Q: The target is an HTH tetR-type domain-containing protein from unclassified Bacteroidota.

Target sequence: METENTIIIKKAREIIMSEGIPRLSIHHLANELNMEEEQLHHRFSNEDDIILLILSDFEREIKEYVHQFSNSHEPAETELKLLFKRLYFIFLQNPFYLSIIFDSTLIKRNEGVKKSILRIKEVAENYLSTIIDAGKTENTFKTKVPTKVIAGIILSDFRTFMNDEYLLNEMVVTLKTKID

Starting minibinder sequence: SDEEYVFNIYLAYKSVFEEYGTEDLAKEYFRMYREYLKDPTPENADKVLAAWVKLFRRFIRRYDRANN

The two are predicted to dock like this:
């Protein structure tokens, strides 16, 4: 059974995906739901309150995936590939997360949104760093590049790699290669 | 926009790329990414991916040599 907030958030997600973040407004959302703007204003001061609820769901979801797999005994290279598949699955089910996470305007206009996005990125970056460090400890990843630098580069280009097996394999080979 | 996204990635990594002599590959990667955004064919996608692999590999390789 869906609550009224669930219905409102679902429509907001649809607007973001079909028309983009700038098209999300209380006015447009009210029209799409056949509601009065005042009904929405009782629940939300502005569109950013709705964005914050969406980001709260994303933060919870990514933390749960990390927690579920944090005690894996898989080799680091396998965990790296699985991390990308798991993140891709989240974005496949919630493609608007990519739109929100990488929108430069949102982080400038709302400190709460900025902090939420930074927390989400930090969760993914910390887990990726854990995998890279494990690969170095196993002596599987041979690179001397600092873990945080590798993690930062990989996550910054995530949209490029998200579900490309060739690129994931080449990334792993590169990390495993000893350079004299 | 997607073009803004690509440019912001370039700016974030510009100094790292310059330090290890990979700026030419970084420019090539971002050029190919912009071309893919304008004409998203499988061929252009493959060019973007190949360019990124070259960039990542050269950076790792040069860093490791400089710090061995």
């Amino acid at each position: 059974m869906e609550t009224e907030n669930t219905i409102i958030i679902k429509k907001a997600r649809e607007i973001i995906m079909s028309e983009g973040i700038p098209r999300l407004s209380i006015h447009h959302l009210a029209n799409e739901l056949n509601m009065e703007e005042e009904q929405l204003h009782h629940r939300f001061s502005n569109e950013d309150d709705i964005i914050l609820l969406i980001l709260s769901d994303f933060e919870r979801e990514i933390k749960e995936y990390v927690h579920q797999f944090s005690n894996s005994h898989e080799p680091a290279e396998t965990e790296l590939k699985l991390l990308f598949k798991r993140l891709y699955f989240i974005f496949l089910q919630n493609p608007f997360y990519l739109s929100i996470i990488f929108d430069s305007t949102l982080i400038k206009r709302n400190e709460g949104v900025k902090k939420s996005i930074l927390r989400i990125k930090e969760v993914a970056e910390n887990y990726l760093s854990t995998i890279i460090d494990a690969g170095k400890t196993e002596n599987t990843f041979k690179t001397k590049v600092p873990t945080k630098v590798i993690a930062g580069i990989i996550l910054s280009d995530f949209r490029t790699f998200m579900n490309d097996e060739y690129l994931l394999n080449e990334m792993v080979v590169t990390l495993k290669t000893k350079i004299d | 926009s997607d073009e803004e996204y690509v440019f912001n990635i370039y700016l974030a990594y510009k100094s790292v790329f310059e330090e290890y002599g990979t700026e030419d590959l970084a420019k090539e990667y971002f050029r190919m990414y912009r071309e893919y955004l304008k004409d998203p064919t499988p061929e252009n996608a493959d060019k973007v991916l190949a360019a990124w692999v070259k960039l990542f590999r050269r950076f790792i390789r040069r860093y490791d040599r400089a710090n061995n």

A: All structures and outcomes here are computed predictions, and none has been confirmed by experiment.

Q: The first step is Tyr29His + Trp52Phe + Arg61Glu in the binder. What do the old residues touch?

A: Tyr29, in helix 2, grazes target Asp157. In helix 3, Trp52 hydrogen-bonds to Asp157 and lies against target Phe161 and Leu167, while Arg61 rests on target Ile179. The step is computed to be favorable and becomes the working design. His29 takes over the bond to Asp157, Phe52 gains target Ile153 and Met171, and Glu61 only brushes Ile179. Dividing polar and nonpolar duties may help, though no mutation is isolated.

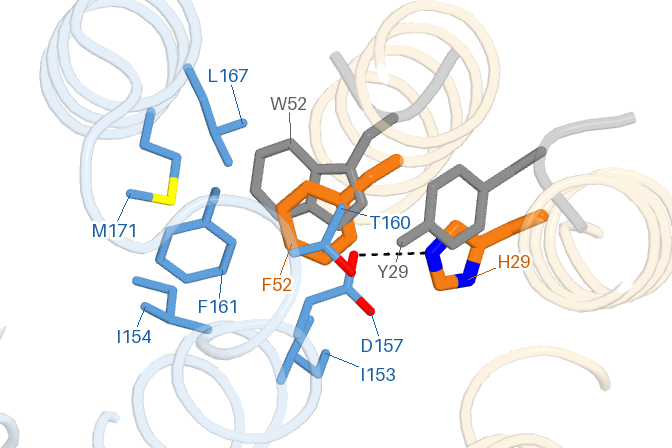
Trp52Phe and Tyr29His near target Ile153, Asp157 and Leu167, with old side chains gray, new ones orange and target residues blue. Here and below, any dashes link polar atoms that lie close in one sampled model; the text goes by what most predictions agree on, which may be fewer bonds.

Q: What about Val53Lys, in helix 3?

A: Val53 sits against target Glu170. The mutation is computed to be strongly unfavorable, leaving no reliable pose. Despite the nearby acid, this spot may suit a compact nonpolar side chain better than a long charged one.

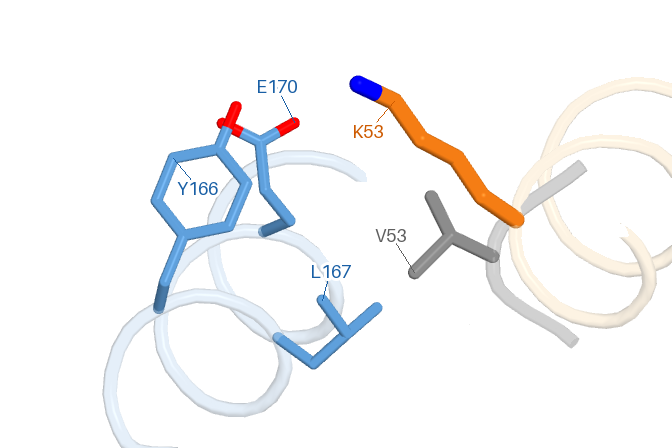
Val53Lys beside target Tyr166, Leu167 and Glu170.

Q: And Ile60Ser + Asp64Gln + Arg65Lys, further along that helix?

A: Ile60 contacts target Val145 and Thr174. Asp64 hydrogen-bonds to target Thr143 and the Lys144 backbone, and both it and Arg65 touch Ile179. This combination is computed to be very unfavorable, and the binder cannot be placed with confidence. Losing nonpolar bulk or disturbing those bonds could each be responsible.

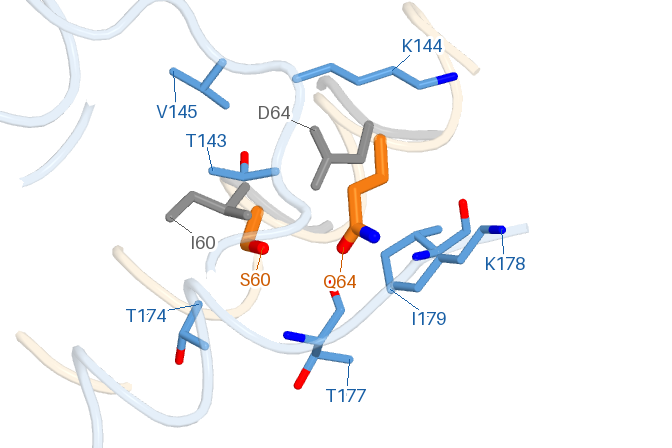
Asp64Gln and Ile60Ser near target Thr143, Lys144, Val145 and Thr174, with the variant laid onto the earlier pose.

Q: How does Asp2Gln + Ile9Thr + Val53Lys fare?

A: In helix 1, Asp2 forms a salt bridge with target Arg159 and Ile9 leans on target Ser156; Val53 meets Glu170. The result is computed to be strongly unfavorable, again without a dependable pose. Val53Lys does that alone, so little can be inferred about the other two.

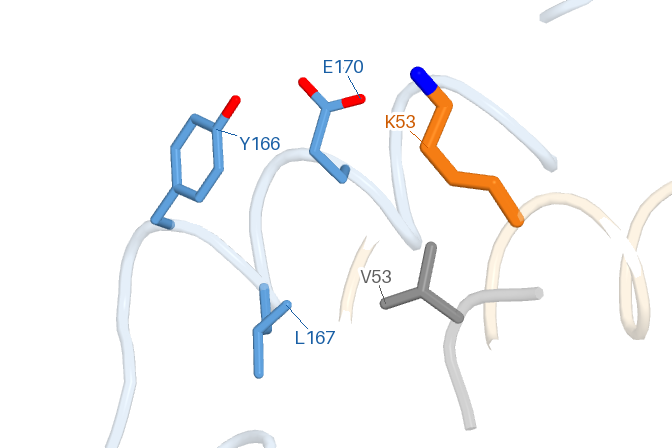
Val53Lys near target Tyr166, Leu167 and Glu170.

Q: What happens with His29Asn + Val53Arg + Glu61Ile?

A: These positions meet target Asp157, Glu170 and, lightly, Ile179. The step is computed to be unfavorable by a wide margin. Asn29 keeps the hydrogen bond, Ile61 has no lasting contact, and Arg53 forms a salt bridge with Glu170 and bonds to Thr174. However, the binder shifts, and its Tyr13 and Leu49 lose target Ile153 and Phe161. The new polar contacts may come at the cost of nonpolar fit.

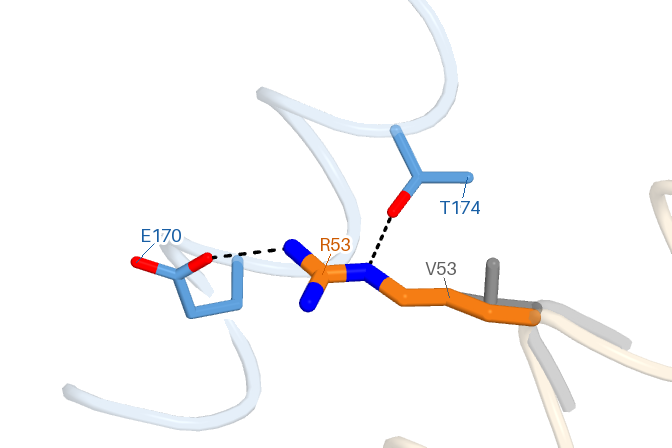
Val53Arg near target Glu170 and Thr174, with the old binder laid onto the new pose.

Q: What of Tyr13Phe + Phe52His + Phe56Leu?

A: All three binder rings touch target Ile153. Tyr13 also bonds to the target Gly152 backbone, Phe52 reaches Leu167 and Met171, and Phe56 nestles among target Ile150, Ile154, Met171 and Leu175. The trio is computed to be highly unfavorable, with no trustworthy pose. Removing a hydroxyl, adding polarity and shrinking a side chain together probably undermine this hydrophobic core.

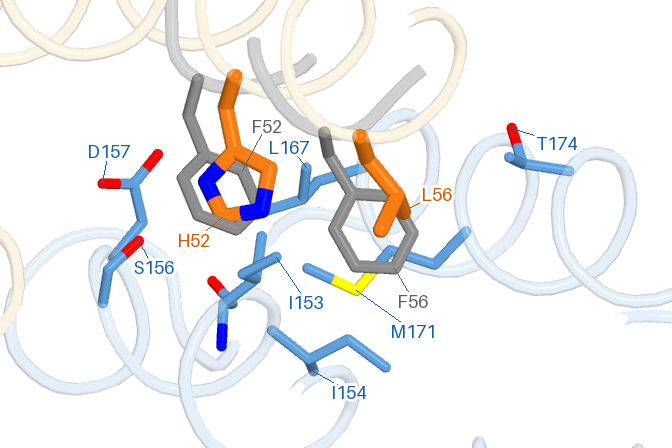
Phe52His and Phe56Leu among target Ile153, Ile154, Leu167 and Met171.

Q: What does Asp2Trp do?

A: It replaces the binder's salt-bridge partner for target Arg159, and is computed to be unfavorable. Tryptophan lies against target Phe102 and Arg159, but that packing apparently cannot make up for the lost charge pair.

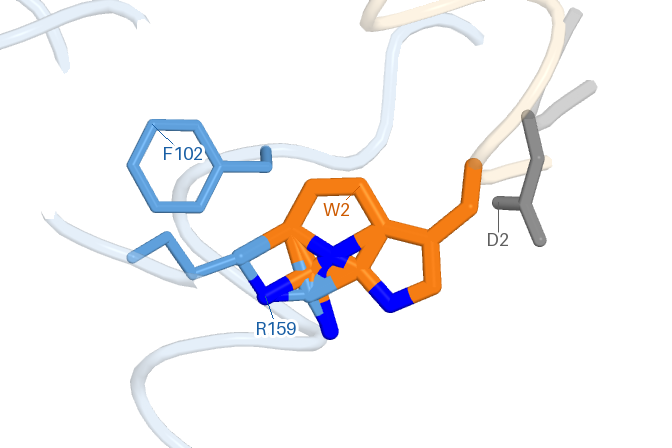
Asp2Trp beside target Phe102 and Arg159.

Q: And Asp2Glu?

A: Replacing the same Arg159 partner this way is computed to be favorable, and Glu2 joins the working design. It keeps the salt bridge while reaching target Phe102. Binder Ser1 gains a backbone hydrogen bond with Phe102, and Tyr5 gains target Phe158. The extra methylene likely allows both charge pairing and packing.

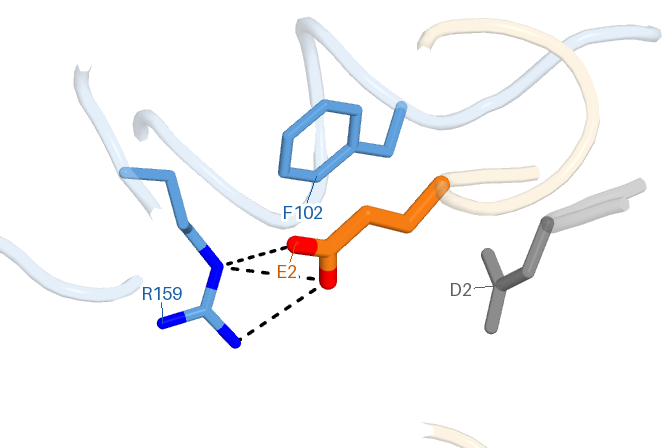
Asp2Glu beside target Phe102 and Arg159.

Q: How about Val48Lys + Leu49Ser, in helix 3?

A: Both old residues touch target Phe161, and Leu49 also meets target Asp164 and Leu167. The pair is computed to be favorable and is carried forward. Lys48 hydrogen-bonds to target Thr160, Ser49 retains Leu167, and Val53 gains Leu167, although Phe52 loses Met171. This edge may suit polar residues, but the two contributions cannot be separated.

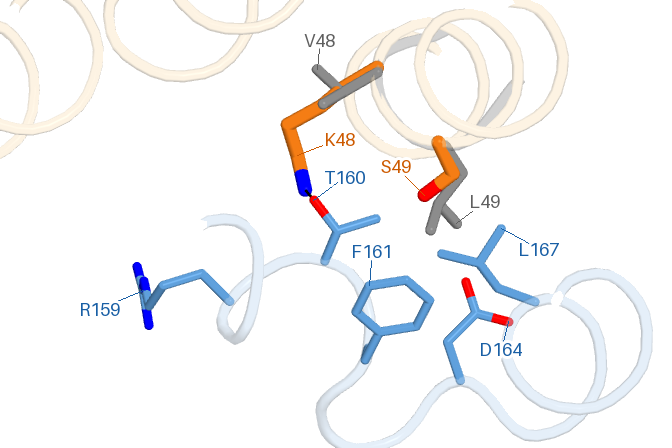
Leu49Ser and Val48Lys near target Thr160, Phe161, Asp164 and Leu167.

Q: What follows from His29Lys + Ile60Met?

A: His29 bonds to target Asp157, and Ile60 rests on Val145 and Thr174. The change is computed to be strongly unfavorable. Lys29 makes a salt bridge with Asp157, and Met60 adds target Thr143 and Ile150. Yet binder Ser1 and Tyr5 lose their bonds to the target backbone, so the longer side chains may unseat helix 1.

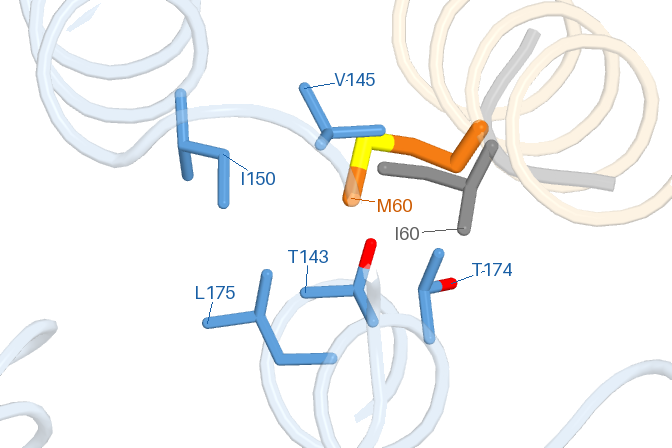
Ile60Met among target Thr143, Val145, Ile150 and Thr174.

Q: And Tyr5Trp + Tyr63Pro?

A: Tyr5, in helix 1, touches target Phe102 and Phe158 and bonds to the Ser156 backbone. Tyr63, in helix 3, covers target Lys144, Val145 and Pro146. Together the mutations are computed to be very unfavorable. Trp5 adds target Ile101 and Lys121 but loses the bond, Pro63 touches only Ile179, and Tyr13 loses its bond to Gly152. Proline may also distort the helix.

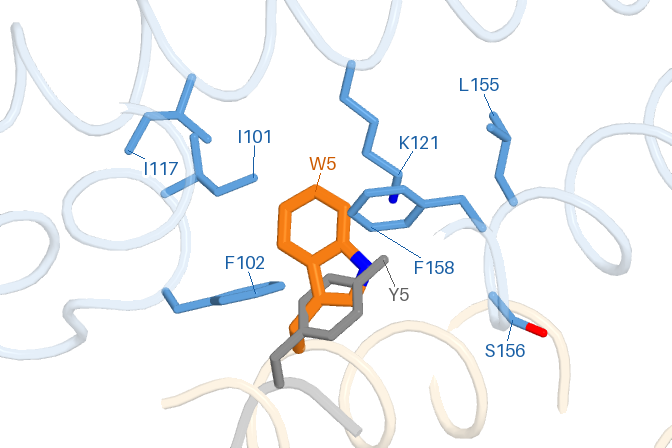
Tyr5Trp near target Ile101, Phe102, Lys121, Ser156 and Phe158.

Q: What about Ser1Phe, at the binder's N-terminus?

A: Ser1 shares a backbone hydrogen bond with target Phe102. The mutation is computed to be unfavorable. The ring only skims target Phe102 and Ser104, and the bonds from positions 1, 5 and 13 to the target backbone disappear. Although Lys48 gains a salt bridge with Asp157, the bulk seems to displace helix 1.

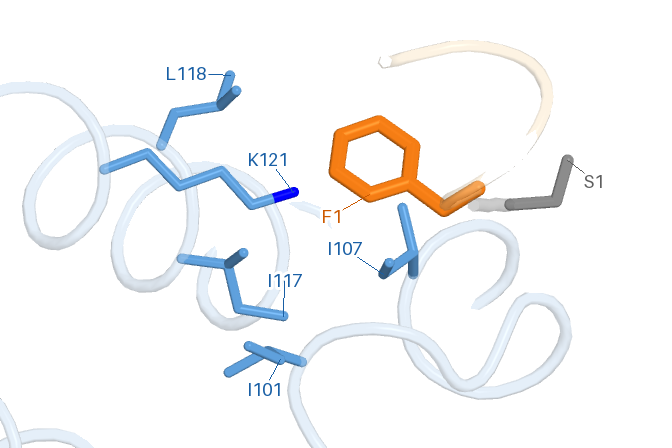
Ser1Phe near target Ile101, Ile107, Ile117, Leu118 and Lys121, with the old binder laid onto the new pose.

Q: How does Ile9Phe + Arg57Ser turn out?

A: Ile9 leans on target Ser156, while Arg57, in helix 3, hardly reaches Thr174. The step is computed to be about neutral and is not kept. Phe9 adds Ile153 and Ser57 stays marginal, but Tyr13 loses its bond to Gly152, so gain and loss may cancel.

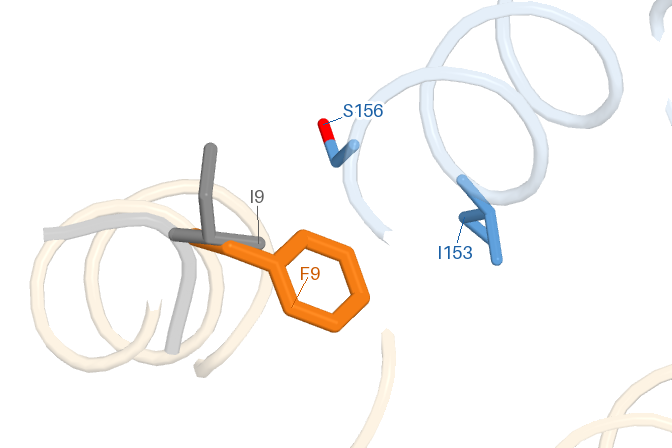
Ile9Phe beside target Ile153 and Ser156.

Q: And Glu61Ala?

A: Glu61 now lies against target Ile179. Trimming it is computed to be essentially neutral, and the working design stands. Alanine scarcely reaches Ile179, and some neighboring contacts with target Lys144 and Val145 lapse. The glutamate probably contributes little.

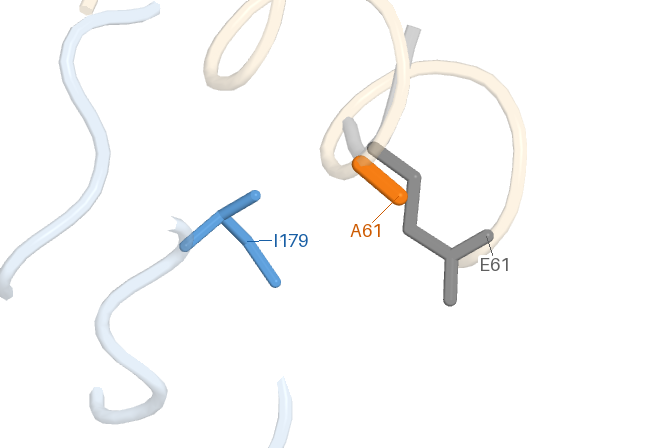
Glu61Ala beside target Ile179.

Q: What comes of Lys48Asn + Tyr63Val?

A: Lys48 bonds to target Thr160, and Tyr63 spans Lys144 to Pro146. This pair is computed to be unfavorable. Asn48 preserves the bond, but Val63 holds only Val145, and His29 loses its bond to Asp157. Reduced coverage of the target loop is a plausible cause, though it is not isolated.

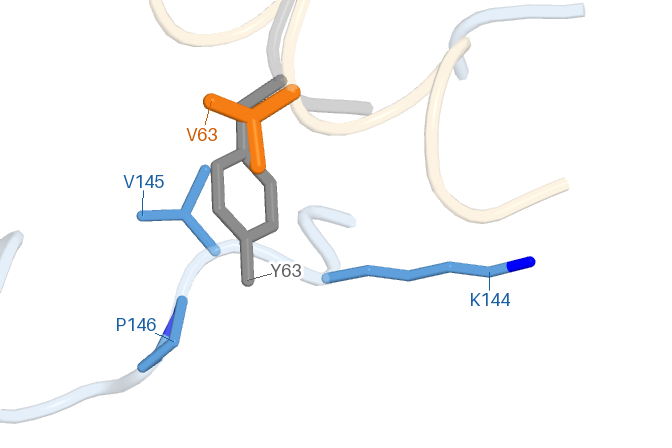
Tyr63Val beside target Lys144, Val145 and Pro146.

Q: Which design is best overall?

A: The one carrying Asp2Glu + Tyr29His + Val48Lys + Leu49Ser + Trp52Phe + Arg61Glu. It is computed to be far more favorable than the start, with a confidently predicted interface.

Its sequence: SEEEYVFNIYLAYKSVFEEYGTEDLAKEHFRMYREYLKDPTPENADKKSAAFVKLFRRFIERYDRANN

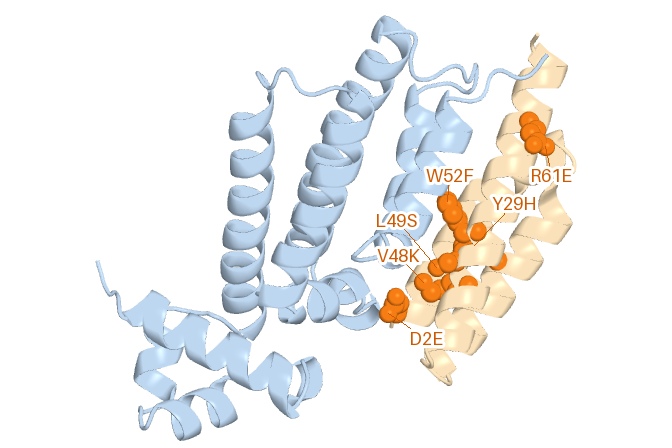
The whole final complex, with the target pale blue, the binder pale orange and side chains that differ from the start as orange spheres.

Q: What does this target want from a binder?

A: The predictions favor an aromatic core of binder Tyr13, Phe52, Phe56 and Phe59 around target Ile153, flanked by compact nonpolar Val53 and Ile60. At one end, they favor a small residue at position 1, glutamate at 2 for target Arg159 and Phe102, and Tyr5 bonded to the target backbone. At the other, Tyr63 and Asp64 hold the target's Thr143 to Pro146 loop. Polar His29 and Lys48 meet target Asp157 and Thr160, with Ser49 alongside. Many of these preferences rest on combined mutations.

Positions 9, 57 and 61 appear more tolerant. The predictions argue against long basic residues at 53, bulky rings at 1 or 2, and new contacts gained at the expense of core packing or helix 1's hydrogen bonds.